Interviewer: What is the target?

Designer: It is a heat shock 70 kDa protein from the fabid plants, possibly just one domain of this molecular chaperone.

Interviewer: And the site, given these sequences?

Target: MVQEAERYKAEDEEVKKKVDAKNSLENLAYNMRNTVKDDKFAGKMNPSDKEKIEKAVDETIEWLDRNLLAEVEEFQDKLKELEGLCNPIISNMYQGSGADDIPNGAGYGKSSTGGAGPKIEEVD

Starting minibinder, 68 residues: QPSLDSLSESEFVEILLIFINIIRELKRRIKTASGDERRIYERLLRRVQRFGNAFFQRYLRFKRRQAQ

The predicted pose of the binder on its target:
Amino acid sequence: MVQEAERYKAEDEEVKKKVDAKNSLENLAYNMRNTVKDDKFAGKMNPSDKEKIEKAVDETIEWLDRNLLAEVEEFQDKLKELEGLCNPIISNMYQGSGADDIPNGAGYGKSSTGGAGPKIEEVD
Amino acid sequence: QPSLDSLSESEFVEILLIFINIIRELKRRIKTASGDERRIYERLLRRVQRFGNAFFQRYLRFKRRQAQ
């Protein structure tokens, strides 16, 4: 009974880790899709960079639709790949514009905005 | 229709792990296979992924209902 309960708990955790990894990738992809389509931020991005992000996001979403049961490492590798493309573009955009309003998306999943600029805290 | 809506969480997870393990094994065999054998494994993988993806979407709906 206890050993079987521990086995089922381990199995639940394996599926949960997979769901969490999928959700992290999916959230980044859709957040970036929304960011590049938002007129507020899209005007700050050159057309070539916008196209690169749109293509990468579309490819990621298509991959997700076909690979819901991929390994955690596959989701994490795709996440790193998408971040590696998006983060430099977002960083460049803010360096050129003086970073008054930082979108909550690529490259800022862990960022605190309390000292850096306009605050998400006011939404709270 | 089938009674997929009556599955417990542990039954969903059990079936998901069956799909996951089959996909993992097929990907392993594809790495070492060549020619017609590899094509057969690739076709099987796509079919298993299609069914497994549909089942996983059922599991996600179950989890959303459970969270309400």

Designer: One target helix offers hydrophobic Val15 and Val19 among charged residues such as Glu11, Glu14, Lys18 and Lys22. Beside it lies a loop from Asn67 to Glu71, exposing Leu68 and Leu69 and flanked by Asp65, Arg66 and Glu74. The binder meets this surface with two helices. Every structure and binding effect here is computed, not measured in a laboratory.

Interviewer: Does Leu16→Gly strengthen or weaken the complex?

Designer: It is predicted to weaken it greatly. The binder's Leu16, in the first helix, only grazes target Val15 and Leu69, yet the mutant has no reliable docked position. Glycine probably destabilizes the helix and leaves a gap in its packing.

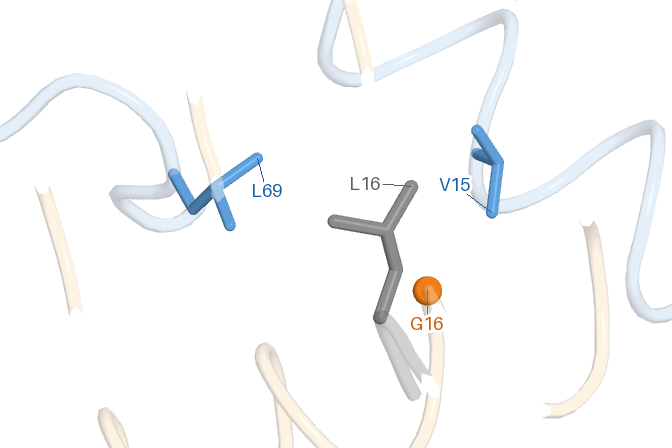
Leu16→Gly beside target Val15 and Leu69, with the old side chain gray, the new one orange and target residues blue. Here and below, any dashes link polar atoms that lie close in one sampled model; the text goes by what most predictions agree on, which may be fewer bonds.

Interviewer: Is binding enhanced by Ile23→Arg?

Designer: Yes, enhanced in the prediction, and this becomes the baseline. Isoleucine in the first helix touches only target Leu69. Arginine keeps that contact, reaches Ala70, hydrogen-bonds to Asn67 and forms a salt bridge with Glu74. Its long stem and charged tip seem to suit a greasy patch with a polar rim, outweighing the loss of binder Gln49's bond to target Asn67 and binder Phe56's contact with target Lys22.

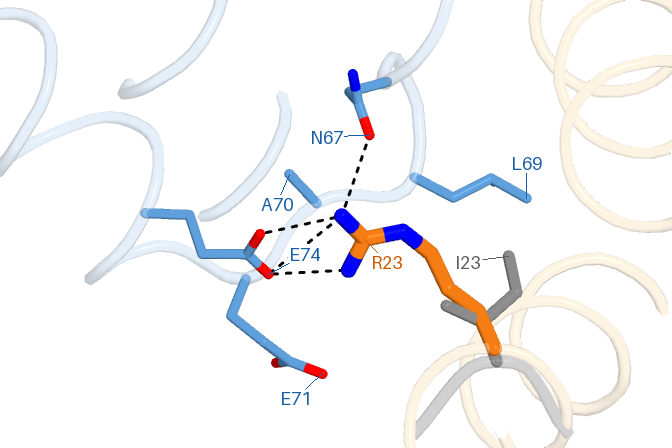
Ile23→Arg with target Asn67, Leu69, Ala70, Glu71 and Glu74.

Interviewer: What is the expected effect of Val13→Tyr?

Designer: It is expected to diminish binding sharply. The binder's Val13 rests against target Glu11 and Asp12. Tyrosine bonds to the Glu11 backbone and touches Val15, but binder Leu17, one turn along, loses its hold on target Glu11, Glu14 and Val15. The ring may wedge the helices apart.

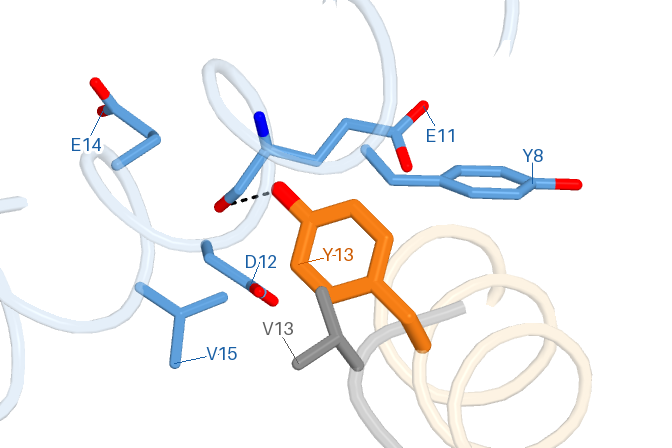
Val13→Tyr with target Tyr8, Glu11, Asp12, Glu14 and Val15.

Interviewer: Does Glu9→Phe + Arg24→His make the complex stronger or weaker?

Designer: Much weaker, by prediction. In the baseline's first helix, Glu9 sits near the like-charged target Asp12, while Arg24 forms salt bridges with target Glu14 and Glu71. The mutant docks differently, with Phe9 against target Leu28, Glu83, Cys86 and Asn87, and His24 just brushing Lys44. Losing the bridges and adding an exposed ring could both encourage that move.

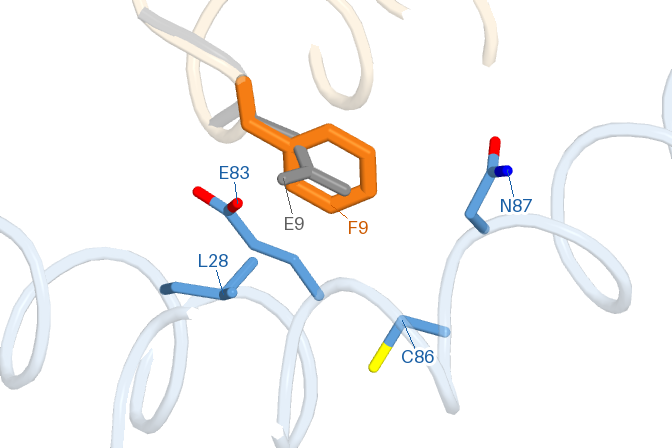
Glu9→Phe with target Leu28, Glu83, Cys86 and Asn87, the old binder superimposed on the new pose.

Interviewer: Does Asn53→Val + Phe56→Tyr enhance binding?

Designer: No, modelled binding is greatly diminished. In the binder's second helix, Asn53 hydrogen-bonds to the target backbone at Asp65, Arg66 and Leu68, and Phe56 nestles among target Val19, Leu68 and Leu69. Valine cannot make those bonds, and tyrosine brings a hydroxyl to a hydrophobic patch. Either might explain why the mutant finds no convincing placement.

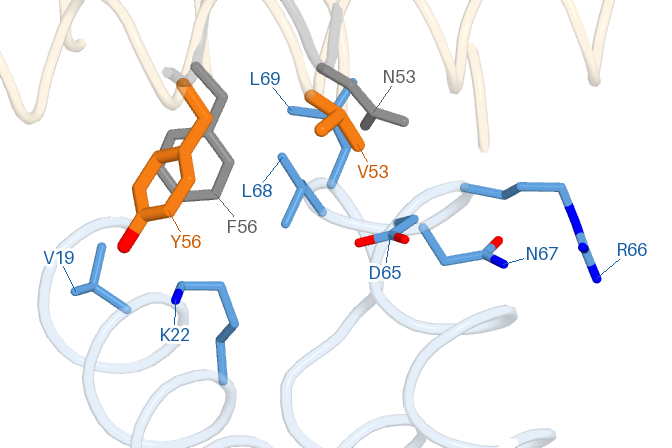
Asn53→Val + Phe56→Tyr laid onto the earlier pose, with target Val19, Lys22 and Asp65 through Leu69.

Interviewer: What should we expect from Lys27→Arg + Gln57→Arg?

Designer: Enhanced binding is expected, and both substitutions join the baseline. Binder position 27 keeps its salt bridge to target Glu74. In the second helix, Arg57 lies against target Leu68 as glutamine does, but adds a hydrogen bond to the Asp65 backbone. That bond is a plausible source of the gain, though neither substitution appears alone.

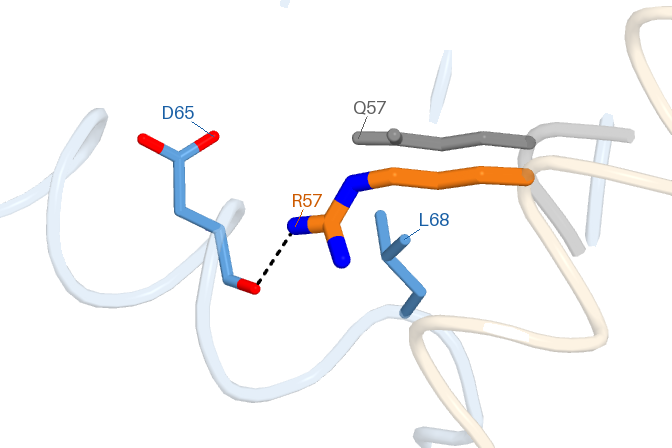
Gln57→Arg with target Asp65 and Leu68.

Interviewer: Does Arg24→Tyr + Gln49→Glu strengthen or weaken it?

Designer: It weakens the computed complex severely, leaving the docking uncertain. Tyrosine cannot replace binder Arg24's salt bridges to target Glu14 and Glu71, which probably matter more than the nearby repulsion from target Lys18. The binder's Gln49 only skims target Arg66 and Asn67, but its new charge may contribute too.

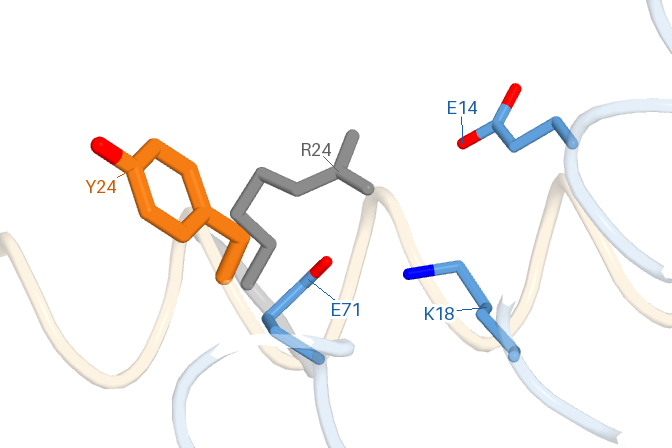
Arg24→Tyr laid onto the earlier pose, with target Glu14, Lys18 and Glu71.

Interviewer: Is binding improved by Asn53→His + Leu60→Phe?

Designer: No, it is predicted to fall steeply, with no dependable arrangement of the chains. Histidine can hydrogen-bond, but its ring may not fit where binder Asn53 meets the backbone of target Arg66 and Leu68. The binder's Leu60, farther along the second helix, hardly reaches target Lys22, and phenylalanine adds bulk there without a complementary charge.

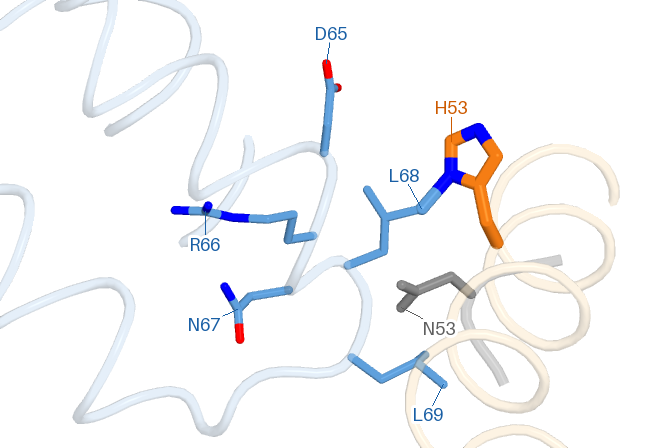
Asn53→His with target Asp65 through Leu69.

Interviewer: In short, what is expected of Glu9→Gly + Phe19→Thr?

Designer: A large expected loss of binding. Glycine removes the binder's unfavorable charge near target Asp12 and just grazes Tyr8. Binder Thr19 still touches target Leu69, but offers less hydrophobic surface than phenylalanine. Meanwhile binder Arg23 leaves that leucine, and binder Arg57 loses its bond to target Asp65. Both new residues are poorer helix formers, which may loosen the fit.

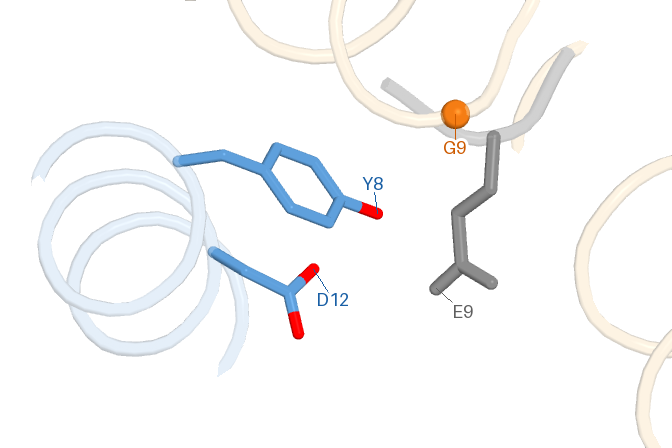
Glu9→Gly with target Tyr8 and Asp12.

Interviewer: Does Arg23→Phe + Asn53→Ile tighten or loosen the complex?

Designer: It loosens it drastically in the model, and no trustworthy pose emerges. Both replacements are hydrophobic. They cannot reproduce binder Arg23's links to target Asn67 and Glu74, or binder Asn53's bonds to the backbone. This suggests that the loop needs polar partners despite its leucines.

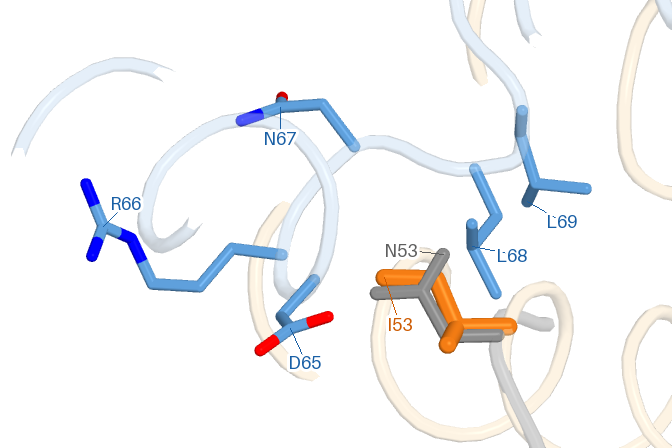
Asn53→Ile laid onto the earlier pose, with target Asp65 through Leu69.

Interviewer: Is binding enhanced by Ser10→Ala?

Designer: No, predicted binding is essentially unaltered, and the baseline keeps serine. The binder's Ser10, early in the first helix, touches target Tyr8, whereas alanine makes no lasting contact. That peripheral touch appears to matter little.

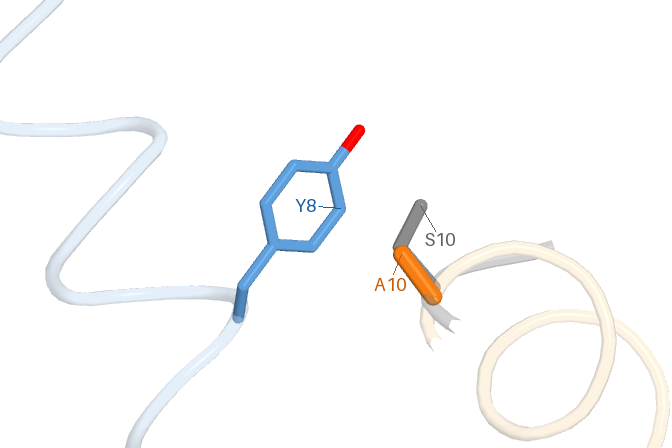
Ser10→Ala with target Tyr8.

Interviewer: What is the expected effect of Leu17→Arg + Arg27→Gln?

Designer: It is expected to diminish binding substantially. The binder's Leu17 lies across target Glu11, Glu14 and Val15, but arginine there finds no stable partner, despite the nearby acids. At binder position 27, the salt bridge to target Glu74 becomes a neutral hydrogen bond. Lost packing and lost charge pairing may both count.

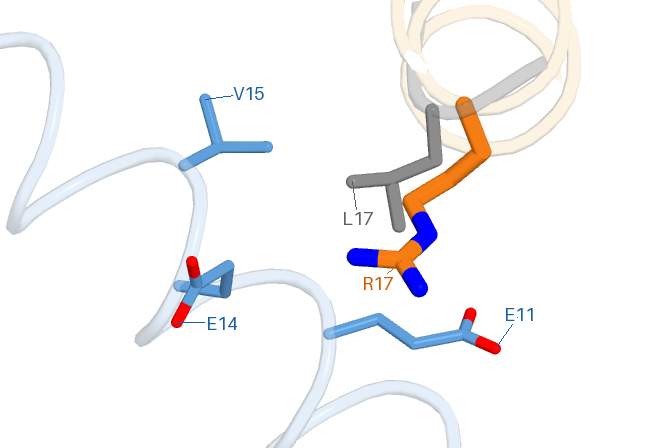
Leu17→Arg with target Glu11, Glu14 and Val15.

Interviewer: Does Arg23→Ile + Leu44→Met strengthen or weaken the complex?

Designer: The prediction is a much weaker complex. Isoleucine at binder position 23 retains target Leu69 but gives up Asn67, Ala70 and Glu74. Binder position 44, in the second helix, has no persistent target contact with either residue. The reversal at 23 is the likelier cause, since it undoes an earlier gain.

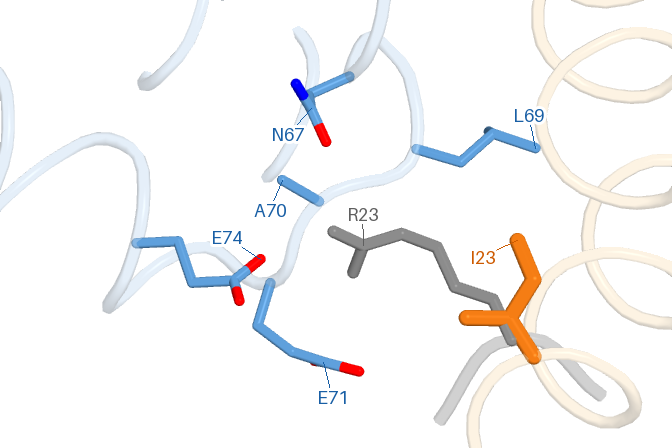
Arg23→Ile with target Asn67, Leu69, Ala70, Glu71 and Glu74.

Interviewer: Does Glu9→Lys + Arg23→Ile enhance binding?

Designer: No, computed binding is diminished, though less severely than in the previous mutant. Binder Lys9 turns the repulsion with target Asp12 into a salt bridge, while binder Ile23 again touches only target Leu69. The new bridge may offset some of the loss, but the previous mutant also carries Met44, so the comparison is imperfect.

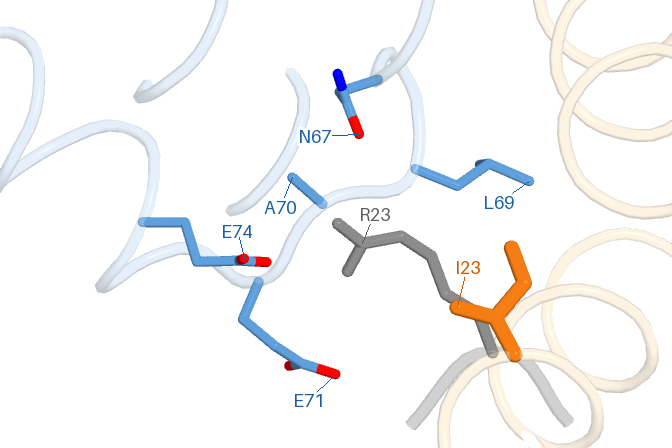
Arg23→Ile among target Asn67, Leu69, Ala70, Glu71 and Glu74.

Interviewer: Briefly, what should Val13→Arg + Phe56→Trp do?

Designer: It is expected to reduce binding heavily. The binder's Val13 sits against target Glu11, and its Phe56 fits among target Val19, Lys22, Leu68 and Leu69. Both replacements are larger, so crowding is plausible, but the mutant's placement is too uncertain to show it.

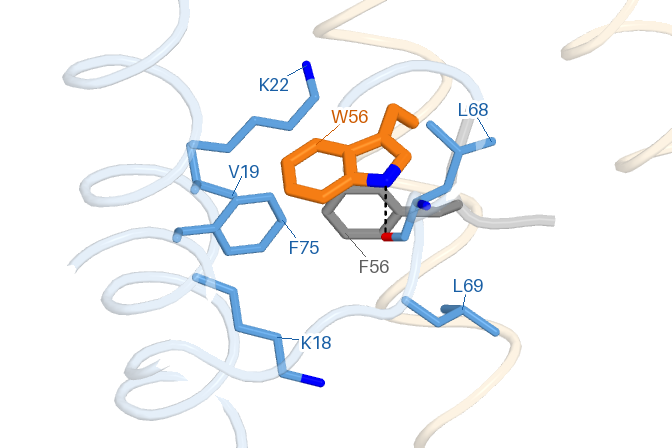
Phe56→Trp with target Lys18, Val19, Lys22, Leu68, Leu69 and Phe75.

Interviewer: Does Leu17→Met + Leu60→Glu strengthen or weaken the complex?

Designer: It is predicted to strengthen it, and both substitutions enter the baseline. Binder Met17, flexible and hydrophobic, preserves leucine's contacts with target Glu11, Glu14 and Val15. Binder Glu60 replaces a glancing touch on target Lys22 with a salt bridge. The bridge is the more visible change, but methionine may share the credit.

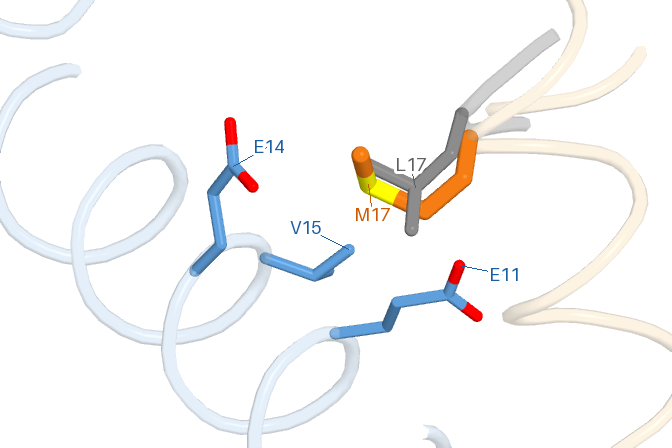
Leu17→Met with target Glu11, Glu14 and Val15.

Interviewer: Is binding enhanced by Val13→Ile?

Designer: No, it is about the same in the model, so valine stays. Isoleucine keeps the binder's contacts with target Tyr8 and Glu11 and also reaches Val15. The position seems to accept an extra carbon, though not tyrosine's ring.

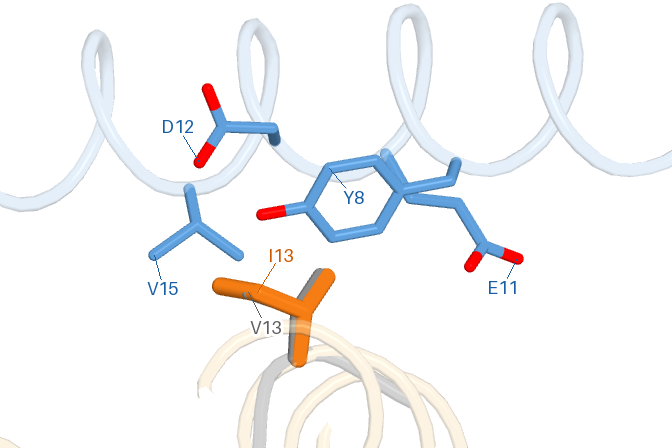
Val13→Ile with target Tyr8, Glu11, Asp12 and Val15.

Interviewer: What is the expected effect of Gln49→Glu + Asn53→Tyr?

Designer: Binding is expected to drop markedly. Binder Glu49 loses glutamine's faint touch on the target, and binder Tyr53 leans on target Leu68 without asparagine's backbone bonds. Binder Arg23 gains a bond to the target's Leu69 backbone but leaves Ala70. The binder's Phe19 also parts from target Leu69, and its Arg57 from target Asp65. The bulky ring may disturb the fit along the whole loop.

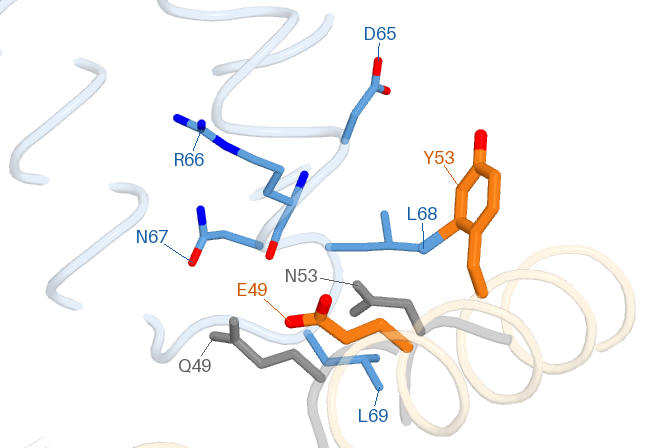
Gln49→Glu + Asn53→Tyr with target Asp65 through Leu69.

Interviewer: Does Asn21→Arg strengthen or weaken the complex?

Designer: Neither, by prediction, so it is not kept. The binder's Asn21, in the first helix, has no regular target partner. Arginine forms a salt bridge with target Glu11 but also approaches target Arg7, so attraction and repulsion may cancel.

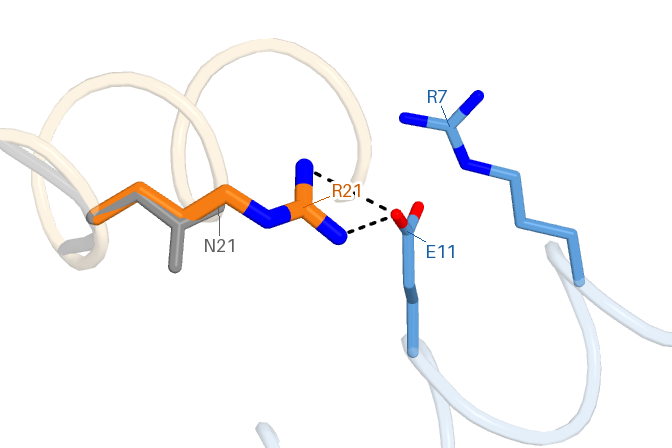
Asn21→Arg with target Arg7 and Glu11.

Interviewer: Which design is best overall?

Designer: The baseline carrying Leu17→Met + Ile23→Arg + Lys27→Arg + Gln57→Arg + Leu60→Glu. Its predicted binding is far better than the starting design's, and its interface is modelled with confidence.

Final sequence: QPSLDSLSESEFVEILMIFINIRRELRRRIKTASGDERRIYERLLRRVQRFGNAFFRRYERFKRRQAQ

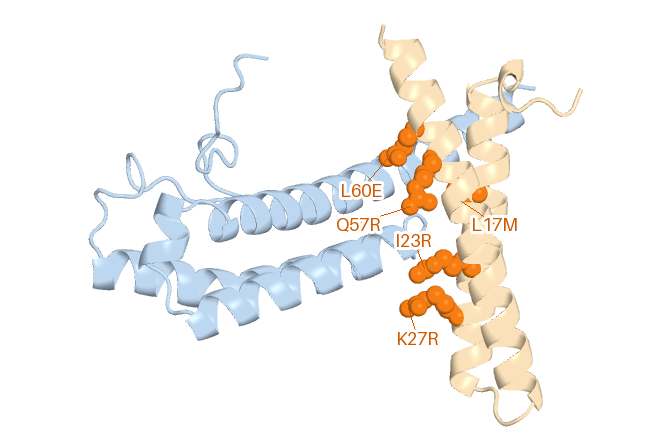
The final complex, with the target pale blue, the binder pale orange and side chains that differ from the start as orange spheres.

Interviewer: What does this target want from a binder?

Designer: The predictions favor a hydrophobic center edged with well-placed polar groups. On the binder, Phe19, Ile20 and Phe56 cover target Leu69, with Phe56 also reaching Val19 and Leu68. Met17 and Tyr59 cover target Val15. Position 13 suits a compact valine or isoleucine, and Leu16 appears to support the whole arrangement.

Around that center, the best-isolated gain is binder Arg23, which links the target loop to Glu74. The favored design also pairs its Arg24 with target Glu14 and Glu71, its Arg27 with target Glu74, and its Glu60 with target Lys22. Its Asn53 and Arg57 hydrogen-bond to the target backbone in and beside the loop.

The predictions argue against glycine at binder position 16, tyrosine at 13 and isoleucine at 23. Every mutant that replaces Asn53, Arg24 or Phe56 also fares badly, although each carries another substitution, so those warnings are less certain. They favor new salt bridges that preserve the existing packing and bring no like charges together.